A nanobody against a putative pterin-4-alpha-carbinolamine dehydratase

Our target, a putative pterin-4-alpha-carbinolamine dehydratase from Cyanobacteriota, has this sequence: MSNSQTSNSQLSEAELKKALGELSGWSIEAGKLHRQYQFKSFVEAFGFMSSLALVAESMGHHPEWFNVYNRVTIDLTTHDAGGITAKDVELARKANQLAK

The nanobody we start from is: QVQLVESGGGLVQAGGSLRLSCAASGRTSGIQVMGWFRQAQGKEREFVATIVWSGGITYYTNSVKGRFTISRDDATNTVYLQMNSLKPEDTAIYYCAALQIDFGGGGGGPKESFYWGQGTQVTVSS

Modelled complex:
Amino acid sequence: MSNSQTSNSQLSEAELKKALGELSGWSIEAGKLHRQYQFKSFVEAFGFMSSLALVAESMGHHPEWFNVYNRVTIDLTTHDAGGITAKDVELARKANQLAK
Amino acid sequence: QVQLVESGGGLVQAGGSLRLSCAASGRTSGIQVMGWFRQAQGKEREFVATIVWSGGITYYTNSVKGRFTISRDDATNTVYLQMNSLKPEDTAIYYCAALQIDFGGGGGGPKESFYWGQGTQVTVSS
Repeated sequence: MSNSQTSNSQLSEAELKKALGELSGWSIEAGKLHRQYQFKSFVEAFGFMSSLALVAESMGHHPEWFNVYNRVTIDLTTHDAGGITAKDVELARKANQLAK
Repeated sequence: QVQLVESGGGLVQAGGSLRLSCAASGRTSGIQVMGWFRQAQGKEREFVATIVWSGGITYYTNSVKGRFTISRDDATNTVYLQMNSLKPEDTAIYYCAALQIDFGGGGGGPKESFYWGQGTQVTVSS
């Protein structure tokens, strides 16, 4: 299967390993995709979160996250699928794009 | 409620320029970020650019960096997308979007609302 973006099923271990190779700074923590971002200021951290919120809403797929001052911690999973799906990987990719 | 109205789309040759506008009207206090998304035929809607209300920080998708500029007029609650050096792959319906957070003093806590415009077609011919 070459089109994982159309599936809302849990990624295989092989698919997930391949995705992680492309997701700088992301790891698996407690069965979820996990990353912490650090910005120069609270305003930049909040701006990042505000922009990612629009992206998440456009995808219909939302992160579990929290913010302390200039740090944003994100965990991604698909509750209906019981694990990590292509939507989680895509949102992680978008977050990296916004953060650079 | 907030209404978003886009304008400025049209047909343009590759290498040309267009300027999109999105005017926000209604109860606009609490808007945190506004931005542009686009959807080409047969593709998922993709992020193009956002501008954060406080401080004016901007974000762009990689394929438009250096060619597109998002800006904002505080007085009119209008955001603009200046699109230069247009390519056929920029052809899409462009949608304005906004996130509003109401921190109201009622007992309900903060309320997030998302708004989308109706879209404006941009067609770039070779």

The site is mainly a helical stretch of the target, from Val43 to Ser58, together with nearby Leu98. The nanobody reaches it with all three CDR loops and with framework residues such as Phe37, Phe47 and Trp116. We number each chain sequentially, without an antibody numbering scheme. All the structures and binding effects here are predicted, and none is measured.

We begin with aspartate in place of the nanobody's Val33, asparagine in place of Ser54 and alanine in place of Leu99. Computed binding drops sharply, and the complex cannot be modelled with confidence. Val33 and Leu99 originally both lie against the target's Ser50 and Leu54. Adding a charge beside that leucine while trimming its hydrophobic cover is a plausible cause.

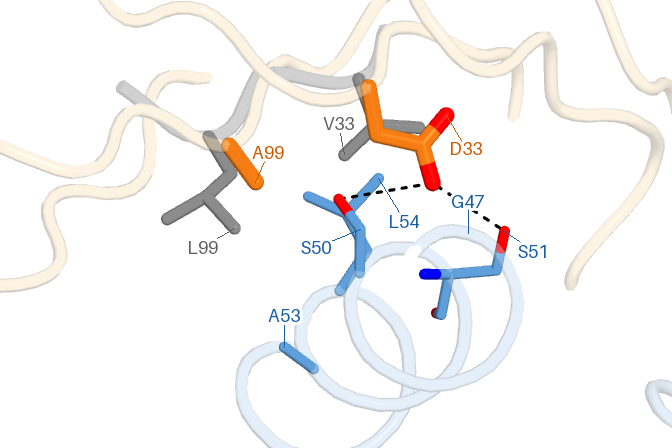
Aspartate at 33 and alanine at 99 near target Ser50 and Leu54, with old side chains gray, new ones orange and target residues blue. In every panel, a dashed line is a polar contact in that particular model; a bond that most other predictions lack is treated as absent in the text.

Back on the starting nanobody, we put phenylalanine in place of both Val33 and Tyr59, and histidine in place of Leu99. The predicted loss is large, with no reliable placement. Rings may fit poorly where valine and leucine sat, and phenylalanine lacks the hydroxyl that lets Tyr59 hydrogen-bond to the backbone of target Phe48.

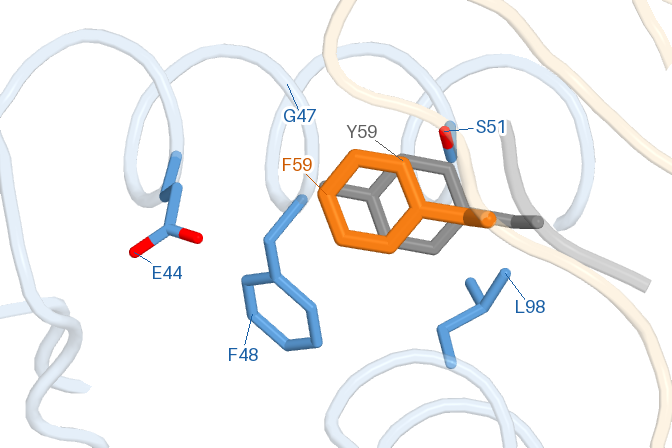
Phenylalanine at 59 near target Gly47, Phe48, Ser51 and Leu98.

Next come phenylalanine in place of Met34, tyrosine in place of Ala98 and arginine in place of Phe114. Computed binding falls far, and the docking is uncertain. The first two positions only graze target Leu54 and may lack room for rings. Phe114 covers target Ala53, Leu54 and Glu57, and although arginine could pair with that glutamate, it is a poor partner for the other two.

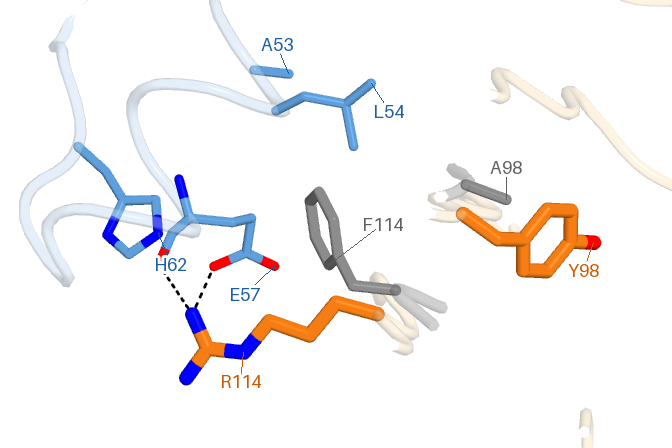
Arginine at 114 and tyrosine at 98 near target Ala53, Leu54 and Glu57.

Now take tyrosine in place of Gln32, threonine in place of Val33 and leucine in place of Glu112. Computed binding goes up. Tyrosine keeps the glutamine's contact with target Phe46 and also reaches Ser50. Threonine, shaped much like valine, preserves the packing on target Ser50 and Leu54 and adds a hydrogen bond to the serine. The nanobody's Ile101 also settles against Phe46, while position 112 has no lasting contact with either side chain. We cannot divide the credit, and all three mutations go forward in the best design so far.

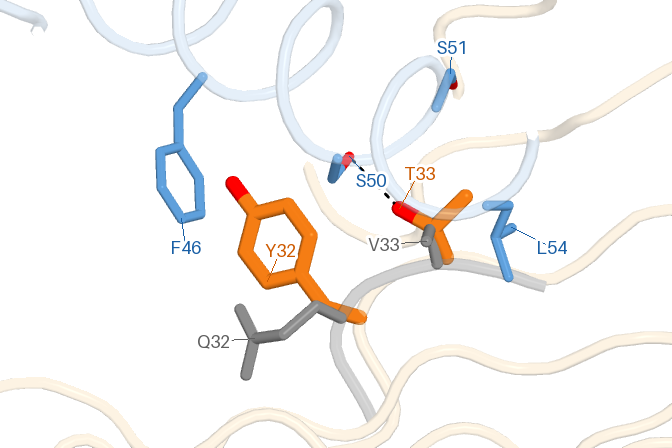
Threonine at 33 and tyrosine at 32 near target Phe46, Ser50 and Leu54.

On that background, glycine in place of Thr33, tyrosine in place of Ile101 and asparagine in place of Phe114 bring a large predicted loss. No dependable complex emerges. Glycine has no side chain to bond with target Ser50, asparagine offers Leu54 little hydrophobic surface, and tyrosine may crowd Phe46.

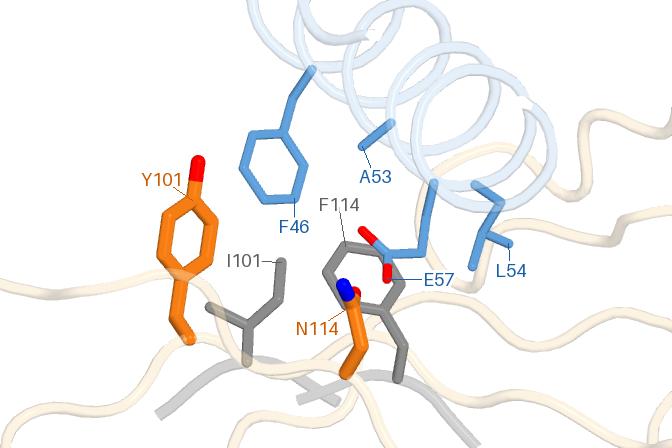
Asparagine at 114 and tyrosine at 101 near target Phe46, Ala53, Leu54 and Glu57.

In CDR2, serine in place of Gly55 and leucine in place of Ile57 give a predicted gain. The serine brushes target Val43, where glycine had no steady contact. Leucine lies against target Val43 and Glu44, just as isoleucine does in the preceding best, so the contacts explain little. A subtly better fit is possible. We keep both mutations, and this becomes the best design so far.

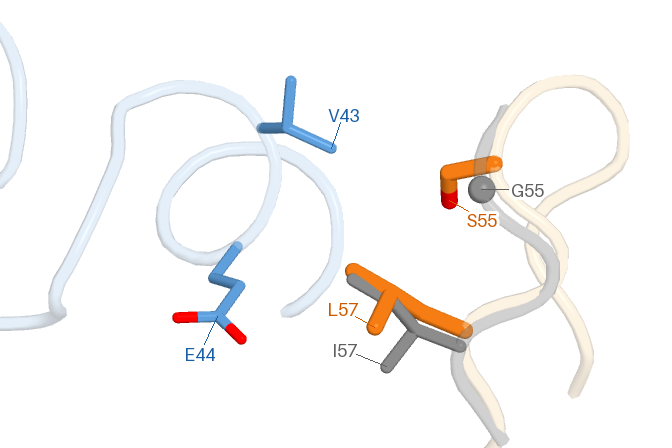
Leucine at 57 and serine at 55 near target Val43 and Glu44.

From there, we try alanine in place of Thr33, aspartate in place of Ser55 and threonine in place of Ala98. Computed binding goes down steeply, leaving no trustworthy model. Alanine cannot make the threonine's hydrogen bond to target Ser50 and has less surface for Leu54. The aspartate may also be unwelcome beside hydrophobic target Val43.

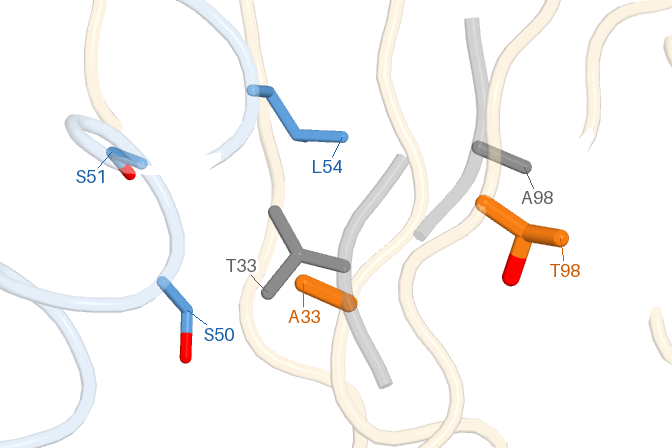
Alanine at 33 and threonine at 98 near target Ser50 and Leu54.

With phenylalanine in place of Tyr59 and asparagine in place of Ala98, we get a large predicted loss. The ring still rests on target Gly47, Phe48, Ser51 and Leu98, but the backbone hydrogen bond is gone. Asparagine, like alanine, only skims target Leu54. In CDR1, Tyr32 leaves target Phe46 and Ser50, while Ile31 moves onto Phe46. The missing hydroxyl probably matters, though the asparagine may share the blame.

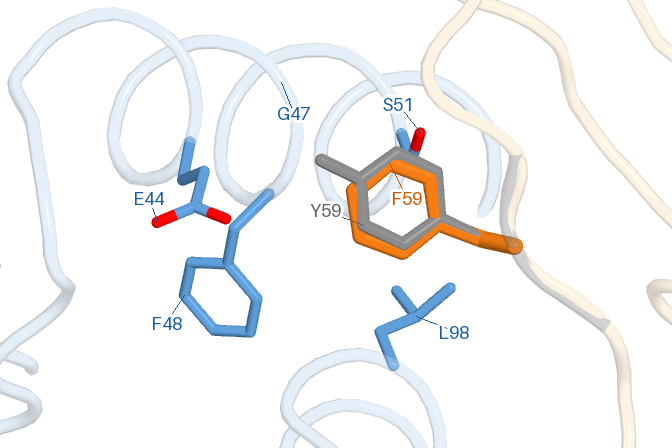
Phenylalanine at 59 beside target Gly47, Phe48, Ser51 and Leu98.

Proline in place of Val52, with isoleucine in place of Phe114, sends computed binding far down. Proline keeps the contact with target Gly47, and isoleucine holds Leu54 and Glu57 but misses Ala53. Elsewhere, Tyr32 loses target Ser50, Leu57 loses target Val43, and Tyr59 loses its backbone hydrogen bond. Such scattered changes suggest that the nanobody sits differently on the helix.

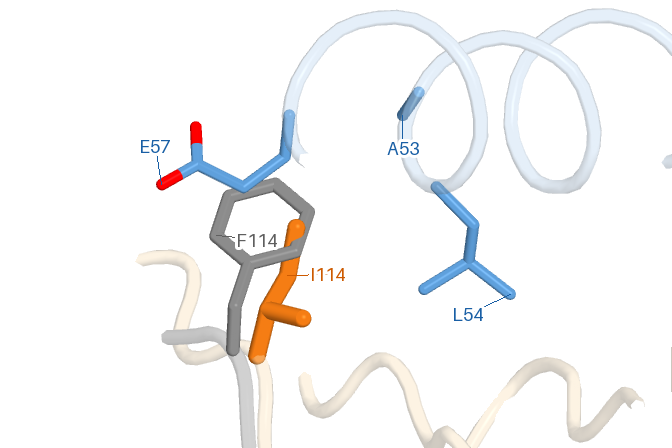
Isoleucine at 114 near target Ala53, Leu54 and Glu57.

The next design has glutamine in place of Tyr59 and leucine in place of Phe114. Its predicted loss is large and its position unresolved. Glutamine can form hydrogen bonds and leucine is hydrophobic, but neither supplies the broad, flat ring that lay on the target, near Gly47 for the tyrosine and Ala53 for the phenylalanine.

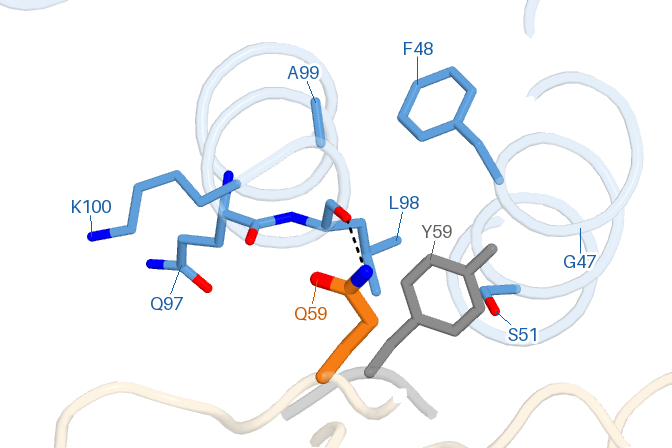
Glutamine at 59 near target Gly47, Phe48, Ser51 and Leu98.

For isoleucine in place of Leu57 and tyrosine in place of Leu99, computed binding is much lower, with no convincing arrangement of the chains. Isoleucine at 57 was compatible with docking earlier, so suspicion falls mainly on the tyrosine, which may be too big for the leucine's place against target Ser50 and Leu54.

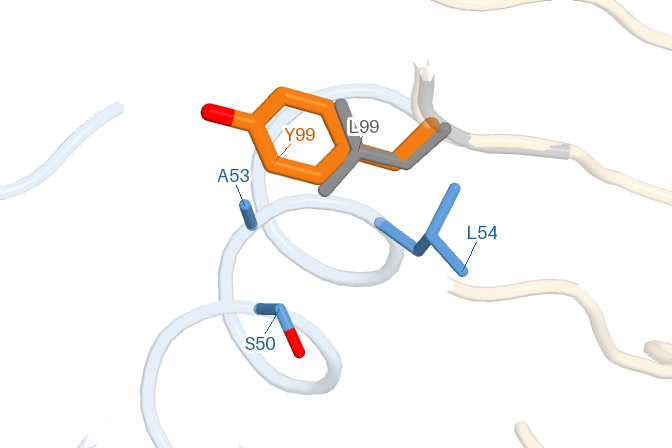
Tyrosine at 99 near target Ser50, Ala53 and Leu54.

Putting glutamate in place of Tyr59 and valine in place of Leu99 produces a heavy predicted loss. Again the complex is uncertain. Glutamate cannot donate a hydrogen bond in its charged form and brings that charge toward target Leu98. Valine stays hydrophobic but may fall short of target Leu54.

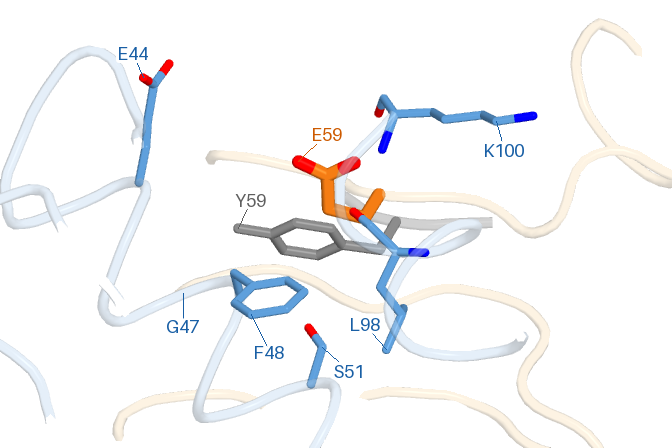
Glutamate at 59 near target Gly47, Phe48, Ser51 and Leu98.

When we put asparagine in place of Leu57 and leucine in place of Ala97, computed binding goes down a long way. Asparagine gives up target Val43 and retains only a glancing contact with target Glu44. The new leucine packs against target Leu54, which alanine merely grazed, but that either fails to compensate or itself causes crowding.

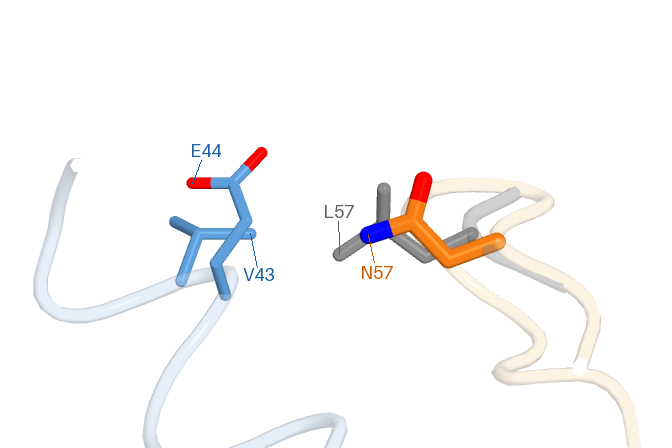
Asparagine at 57 near target Val43 and Glu44.

Asparagine in place of Tyr32, together with glycine in place of Ser55, gives a predicted loss. Asparagine hydrogen-bonds to target Ser50, but the ring's packing on Phe46 and Ser50 disappears, as does Thr33's bond to that serine. Glycine gives up the light touch on target Val43. We seem to have traded one hydrogen bond for another and lost packing besides.

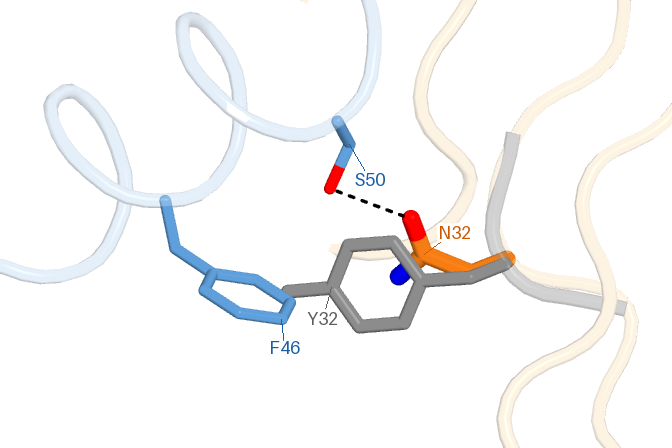
Asparagine at 32 near target Phe46 and Ser50.

Now we put asparagine in place of both Tyr32 and Val52, and methionine in place of Ile101. Computed binding goes down. Positions 52 and 101 keep their respective contacts with target Gly47 and Phe46, though the nanobody's Thr50 stops packing on target Ser51. Once more, Asn32 bonds to target Ser50 while Thr33 lets go, suggesting that the two compete for it.

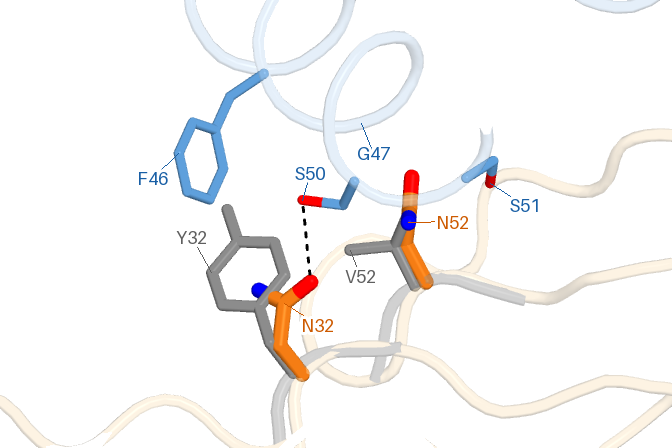
Asparagines at 32 and 52 near target Phe46, Gly47, Ser50 and Ser51.

A large predicted loss follows from glutamate in place of Tyr32, arginine in place of Tyr59 and tyrosine in place of Leu99. The nanobody finds no clear resting place. Charged side chains replace the rings that covered target Phe46 and Leu98, and position 99 again has extra bulk, any of which could be responsible.

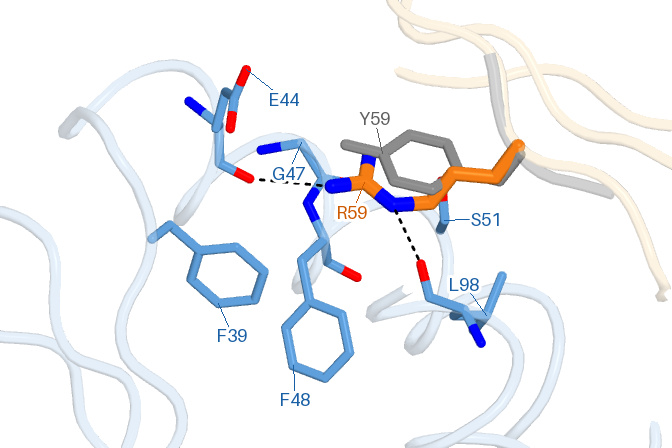
Arginine at 59 near target Gly47, Phe48, Ser51 and Leu98.

With histidine in place of Tyr32 and leucine in place of Phe114, computed binding drops steeply and the docking is unreliable. Histidine offers target Phe46 a smaller, more polar ring. Since the complex can still be modelled with glutamine or asparagine at 32, losing the phenylalanine over target Ala53 and Leu54 may be the greater problem.

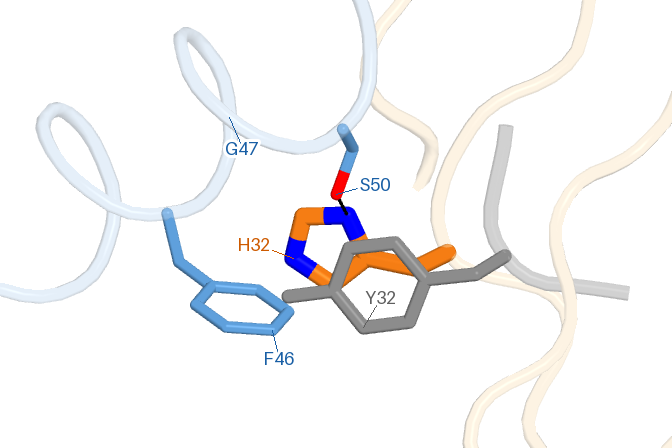
Histidine at 32 near target Phe46, Gly47 and Ser50.

Glutamine in place of Tyr32 and isoleucine in place of Leu57 restore two starting residues, and the result is a predicted loss. Glutamine touches target Phe46 but not Ser50, and isoleucine touches target Glu44 but here misses Val43. This supports the value of tyrosine and leucine as a pair, without separating them.

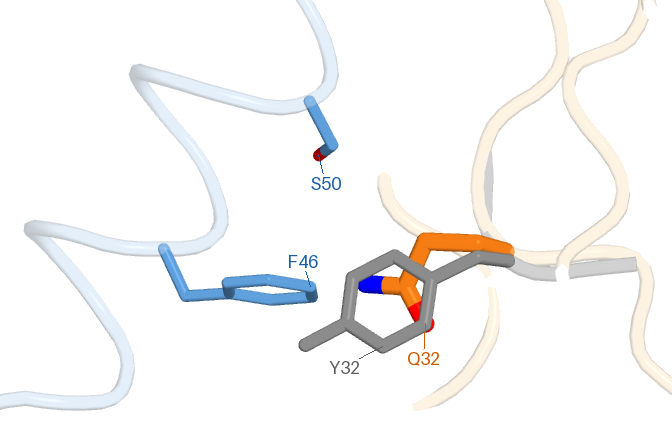
Glutamine at 32 near target Phe46 and Ser50.

The best design overall therefore carries Tyr32, Thr33, Ser55, Leu57 and Leu112. Its computed binding is far above the start's, and its interface is predicted with confidence. Here is its sequence: QVQLVESGGGLVQAGGSLRLSCAASGRTSGIYTMGWFRQAQGKEREFVATIVWSSGLTYYTNSVKGRFTISRDDATNTVYLQMNSLKPEDTAIYYCAALQIDFGGGGGGPKLSFYWGQGTQVTVSS

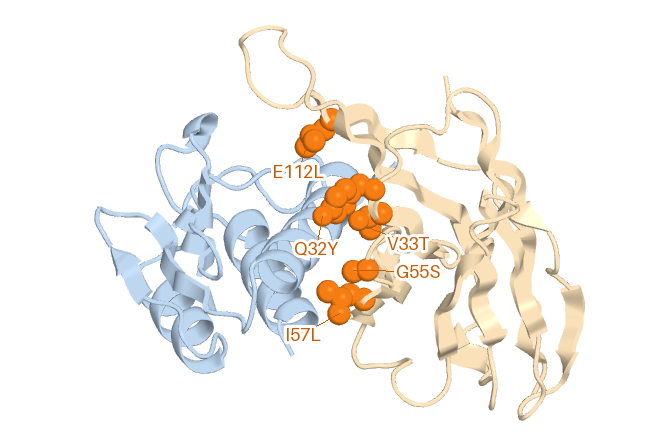
The final complex, with the target pale blue, the nanobody pale orange and the side chains that differ from the start as orange spheres.

So what does this target want? The predictions favor hydrophobic cover along its helix, with a few well-placed hydroxyls. Target Phe46 takes the nanobody's Tyr32, Ile101 and Phe103. Target Ser50 suits a compact hydrogen-bonding partner, Thr33, and target Ser51 bonds to the nanobody's Thr50. Around target Leu54, the favored residues are leucine at 99 and aromatic rings at 37 and 114. Position 59 favors tyrosine, combining a ring against target Gly47 and Leu98 with a bond to the Phe48 backbone, while leucine at 57 suits target Val43 and Glu44.

The predictions argue against replacing Tyr59, Leu99 or Phe114, even conservatively, and against adding charge at these contacts, enlarging Ala97 or Ala98, or giving position 33 a ring or a very small residue. Those mutations always came with others, so each warning is an inference. Taken together, the predictions favor adding a hydrogen bond where the existing packing can be kept.